Engineer: The target is a DUF7674 family protein from the Chryseobacterium group.

Target sequence: MNKLNEEKAVEYIKQSFPKMESEIFSISGEHNFGCVLQLMVDRTKMLLDESNLFEIIEVIKKTEWIYKNGNSYVRYMIENIFVLCFNSLKKRAQTQQWKIIEQEICSDFLTIYNHQTQNNKMINSNY

Starting minibinder: MSEKEEIKEVIKKVLKVIKKANKKSGKYQKEQDKKLKRVEKKAKDPEQAFRAASQVFNLTRQKHPKVKNESHRSFVEILEEIEEK

Predicted starting complex, target first:
């Protein structure tokens, strides 16, 4: 089975989230997957401000599917753009909201997130 | 080559990527340099050094919309361009 490349991953996102289609269309050009992932991050934060946890979980689940089926570049981009936002999402969320969201995150993403949290301590520590 | 020397080489490569990617936003360079020095000092192995150093780059892109809107290329693509022979 062929792994998803950038173009196929963007197409899957457009199919999964039709409300994003106009925003994604406006990002024309080669190698736009990073920009699309950034739109996914921005949408997730907007949904959190609206307390729409169901849609946040859907965004996470669809992105997990892309990650599991993506080639190495797609997986790298998801780790370093989408999963990387989880720390800021946690800080933005109420404790109860984050607990609900966290329970739905797959082990692969939680492992990446935990490593990123450890790296943040190193990056921002004066020790 | 020792792991400590490998870590330094990783940090040097990441600094090149950051400099190339951030030409127009050089004001973040000093803070990124500080963060990369911390990674160089504290990382246990070259893989952790690479992941933490690339995280410095990626966090800057998320926090600063002008930087994220100017680049169509990922960290890996820029690194490969620098190492191309």

None of these binders has been made or assayed; all structures and binding effects are predictions.

Round one is V39→D. The binder's V39, in helix 2, rests against target M122. What happens?

Analyst: Computed binding goes down sharply, and no reliable pose emerges. A carboxylate probably pays heavily for shedding water beside a nonpolar methionine.

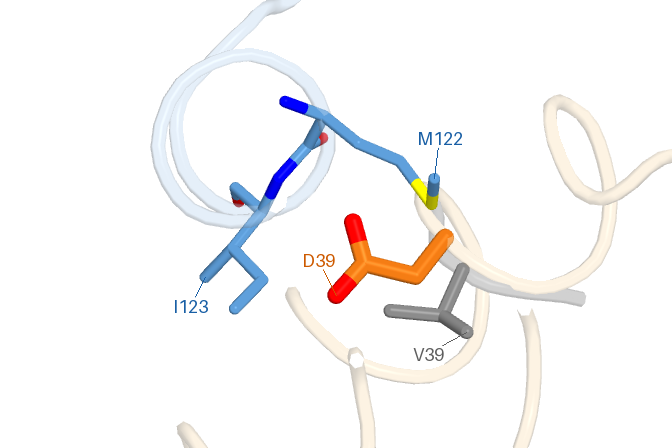
V39→D overlaid on the earlier pose near M122 and I123, with the old side chain gray, the new one orange and target residues blue. Here and below, any dashes link polar atoms that lie close in one sampled model; a bond that most other predictions lack is treated as absent in the text.

Engineer: What about S54→D in helix 3? The serine only grazes target Y76 and N80.

Analyst: It is predicted to destabilize the complex severely, leaving the binder's placement uncertain. There may be too little room or water here for a charged group.

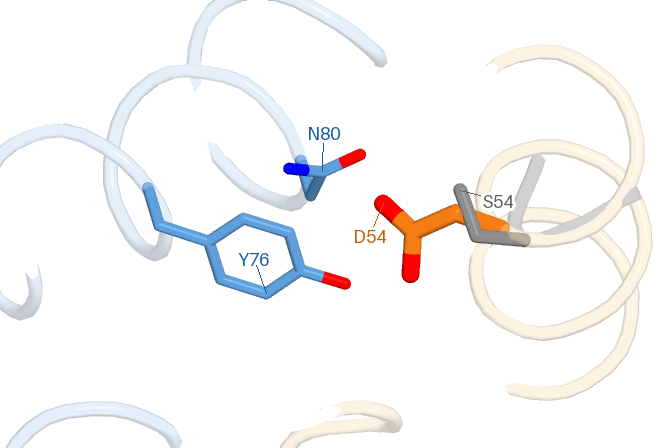
S54→D overlaid on the earlier pose, with target Y76 and N80.

Engineer: And A43→W? That loop alanine brushes target M122.

Analyst: Predicted binding is greatly reduced, with no trustworthy pose. The bulky indole may crowd the target or distort the binder's loop.

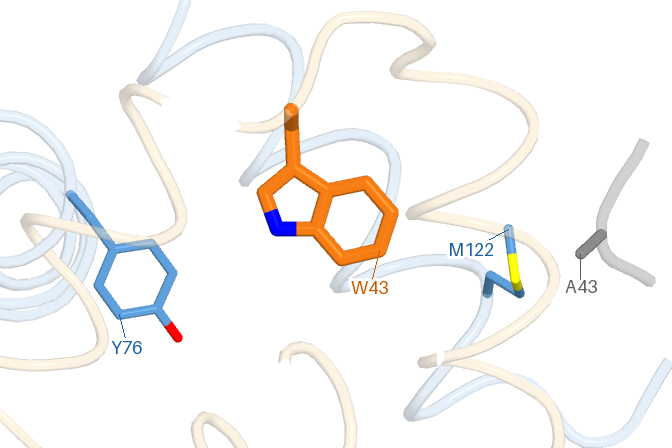
A43→W overlaid on the earlier pose, with target Y76 and M122.

Engineer: Q48 in helix 3 lies against target M122. How does Q48→R fare?

Analyst: It is expected to reduce affinity steeply. The pose is too uncertain to give contacts, but a longer, charged side chain plausibly suits the methionine poorly.

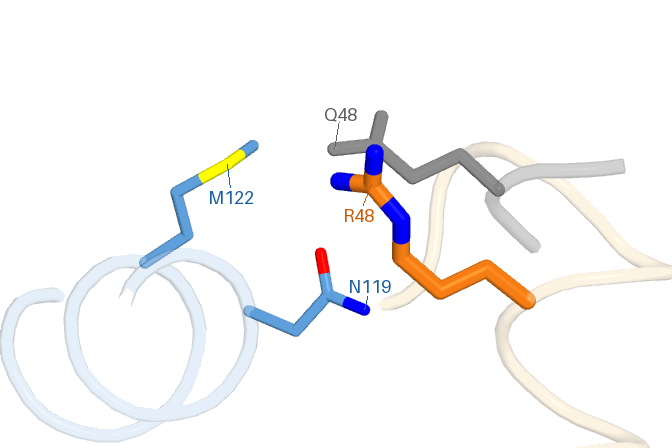
Q48→R with target N119 and M122.

Engineer: Take K35→H + Q48→G + A52→G. The old residues touch target I123, M122 and N119, respectively.

Analyst: Computed binding falls a long way, without a dependable pose. Glycines remove packing surface and can loosen a helix, though no single mutation can be blamed.

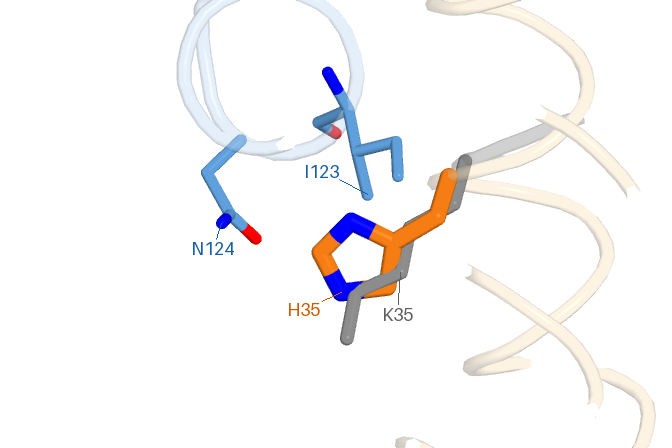
K35→H overlaid on the earlier pose, with target I123 and N124.

Engineer: F57 in helix 3 has no lasting contact with the target. What does F57→L do?

Analyst: Predicted binding is greatly improved, and this becomes the incumbent. Leucine makes no lasting contact either, but binder F50 and H72 now meet target Y76. Binder Q62 moves its hydrogen bond from the target backbone at I81 to L84, while binder Q55 loses its bond to target N119 and binder K68 leaves target Q38. The smaller side chain may let the binder's helices settle differently.

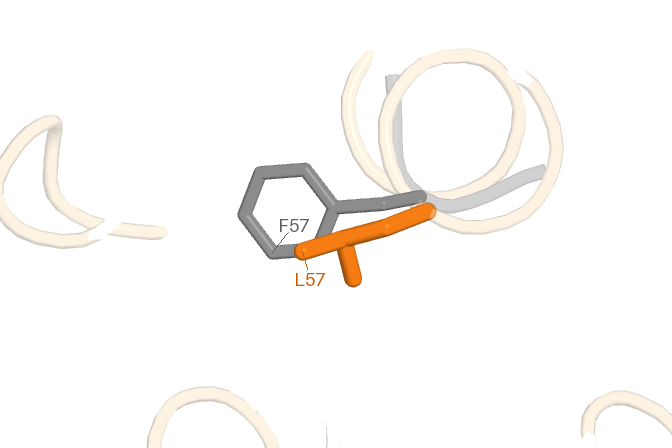
F57→L, with no target residue near enough to draw.

Engineer: On that incumbent, consider K8→E + S54→A + N58→R. K8 is away from the interface, S54 skims target Y76, and N58 hydrogen-bonds to target Y76 and N80.

Analyst: The set is expected to reduce affinity. A54 nestles against Y76, while R58 bonds to target Q38 and the N80 backbone and lies along N80, I81 and L84. Binder Q62 loses its hold on target L84 and C85. Arginine may displace it, but the mutations' effects cannot be separated.

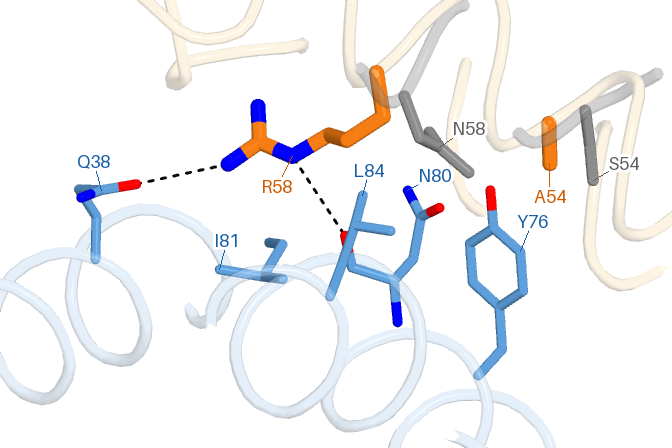
N58→R and S54→A with target Q38, Y76, N80, I81 and L84.

Engineer: In helix 4, F75 leans on target Y76. What comes of F75→Y?

Analyst: Computed binding goes down. The tyrosine keeps that contact, and binder Q55 and R73 gain hydrogen bonds to target N119 and H31. The contacts don't explain the decline; perhaps the hydroxyl is awkward to bury.

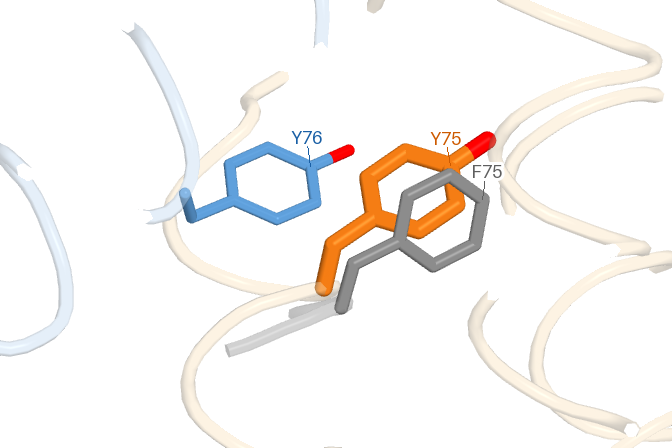
F75→Y beside target Y76.

Engineer: And L59→M, where the helix 3 leucine sits against target L84?

Analyst: Predicted binding is reduced. Methionine still reaches L84, but binder V39 loses target M122. Leucine's branched, less flexible shape may seat the binder better.

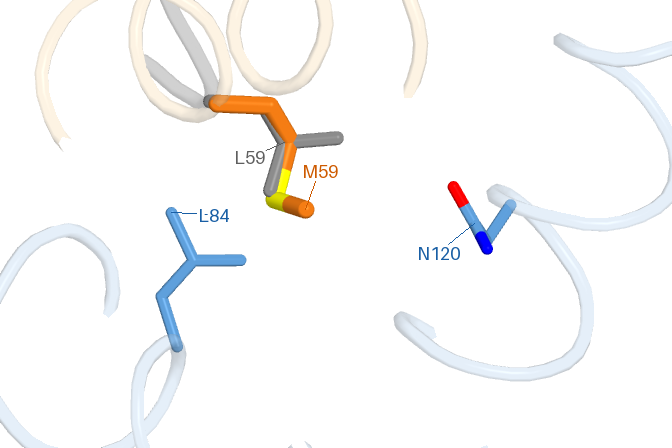
L59→M with target L84 and N120.

Engineer: Back at the valine touching target M122, what does V39→Q give?

Analyst: It is predicted to destabilize the complex strongly. Glutamine only brushes target M122 and I123, and binder Q48 also loses M122. Taken with the aspartate, this suggests the site disfavors polar groups, charged or not.

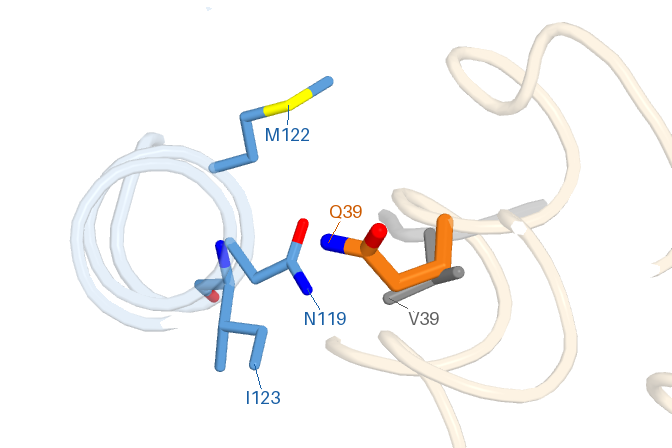
V39→Q with target N119, M122 and I123.

Engineer: N69 in helix 4 makes glancing contact with target C35. What about N69→F?

Analyst: Predicted binding is essentially unchanged, so the incumbent stays. The ring finds no steady partner, and presumably has little to contribute from there.

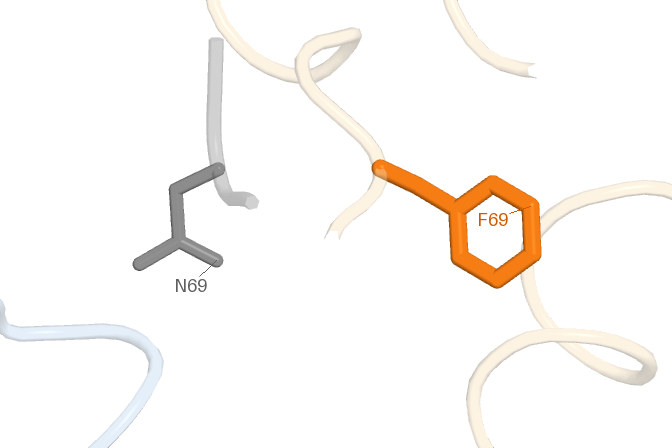
N69→F with the earlier binder overlaid on the new pose and no target residue near enough to draw.

Engineer: V56 in helix 3 presses against target I123. How does V56→D do?

Analyst: Computed binding drops steeply. Aspartate still touches I123, but binder Q55 no longer does. The likely cost is a charge held against a hydrocarbon side chain.

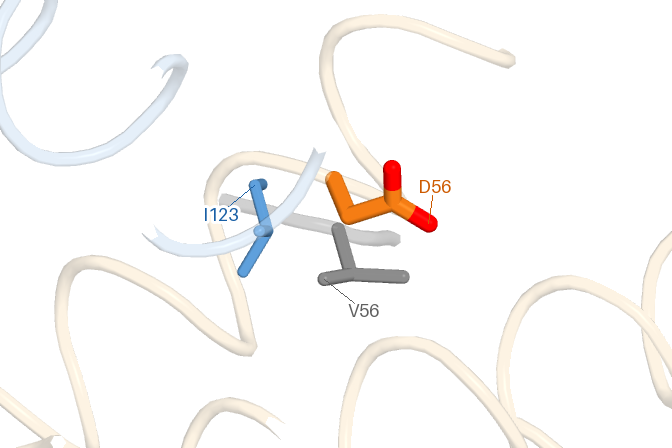
V56→D beside target I123.

Engineer: Now S54→A + N69→F + H72→D. S54 and N69 lightly touch target Y76 and C35, respectively, and H72 in helix 4 contacts target Y76 and M77.

Analyst: Computed binding stays about level, and the set is not kept. A54 fits against Y76, D72 keeps both of histidine's partners, and F69 has none. Binder V76 and E80 close in on target S72, while binder V39 loses target M122, so gains and losses may cancel.

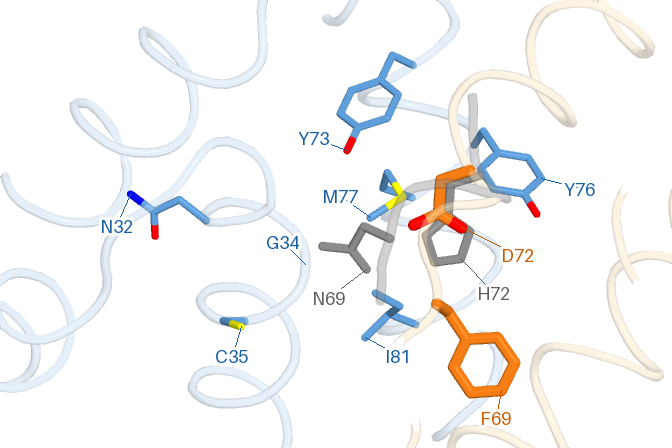
H72→D and N69→F with target residues including C35, Y73, Y76 and M77.

Engineer: F50 in helix 3 lies against target Y76. What follows from F50→L?

Analyst: It is expected to reduce affinity. Leucine loses Y76, and binder S54 hydrogen-bonds to that tyrosine in place of binder N58. The aromatic ring probably supplies reach that leucine lacks.

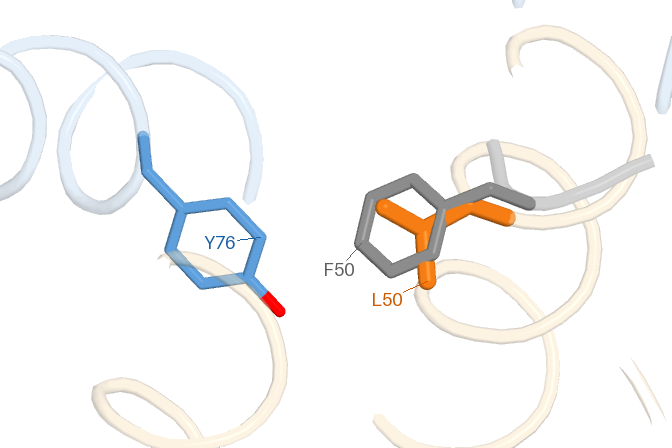
F50→L near target Y76.

Engineer: Consider K35→R + L59→Y + E80→L. K35 and L59 contact target I123 and L84, respectively, and E80 hydrogen-bonds to target S72.

Analyst: Predicted binding is heavily reduced. R35 keeps I123, Y59 touches both L84 and target N120, and L80 gives up the S72 bond. Binder Q62 also loses its bond to the L84 backbone. Crowding by tyrosine would fit the earlier methionine result, but the cause is not isolated.

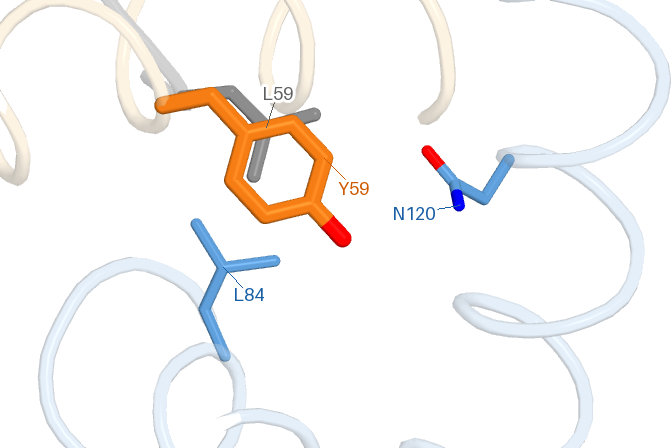
L59→Y with target L84 and N120.

Engineer: What about R38→F + R51→N + E80→R? R38 hydrogen-bonds to the backbone of target I123, R51 forms a salt bridge with target E79, and E80 bonds to target S72.

Analyst: Together they are predicted to destabilize the complex. F38 rests on target S125, while N51 and R80 only skim target N119 and S72. The original polar links all disappear, and any of those losses could matter.

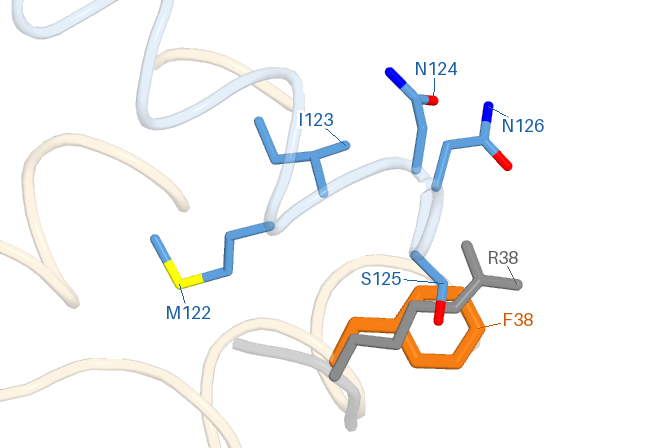
R38→F with target M122, I123, N124, S125 and N126.

Engineer: And S54→A + H72→D + F75→L? S54 grazes target Y76, H72 contacts target Y76 and M77, and F75 also meets Y76.

Analyst: This set is expected to enhance affinity and becomes the incumbent. D72 and L75 keep their predecessors' partners, and A54 lightly touches target Y76 and N80. Binder R38 and V76 gain contact with target S125 and S72, respectively, and binder Q55 regains its bond to target N119, though binder Q62 leaves target C85. Since S54→A + H72→D was neutral alongside N69→F, leucine may be what helps, fitting beside Y76 better than either aromatic ring. It was never tried alone, however.

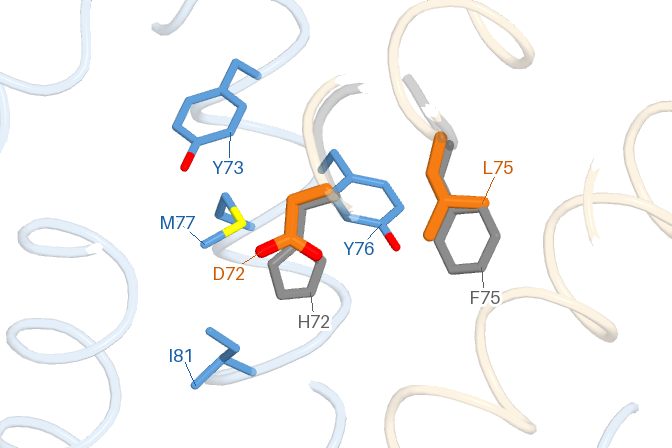
H72→D and F75→L with target Y73, Y76, M77 and I81.

Engineer: Which design comes out best overall?

Analyst: The one carrying S54→A + F57→L + H72→D + F75→L. Its predicted binding is greatly improved over the start, and its modelled interface is confident.

Final minibinder: MSEKEEIKEVIKKVLKVIKKANKKSGKYQKEQDKKLKRVEKKAKDPEQAFRAAAQVLNLTRQKHPKVKNESDRSLVEILEEIEEK

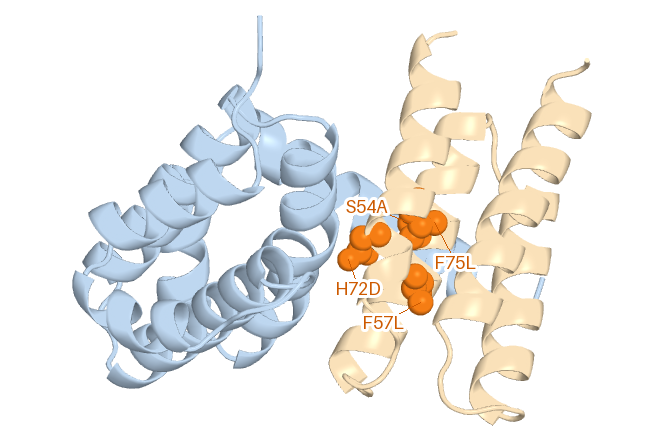
The whole final complex, with the target pale blue, the binder pale orange and the changed side chains as orange spheres.

Engineer: What does this target want from a binder?

Analyst: The predictions favor nonpolar packing bordered by polar links. Target M122 and I123 suit valines at binder positions 39 and 56, with Q48 and K35 alongside, and target L84 suits binder L59. Around target Y76, they favor an aromatic residue at binder position 50 and, more tentatively, a small one at 54 and leucine at 75. Leucine at binder position 57 appears to help indirectly.

The favored design also keeps binder R38 and K42 bonded to the target's C-terminal tail, Q55 to target N119 and N120, N58 to target Y76 and N80, R51 to target E79, and E80 to target S72. The predictions argue against polar residues at binder position 39, aspartate at 54 or 56, tryptophan at 43, arginine at 48, methionine at 59 and tyrosine at 75. Added contacts alone are a poor guide, since several variants gain hydrogen bonds while computed binding goes down.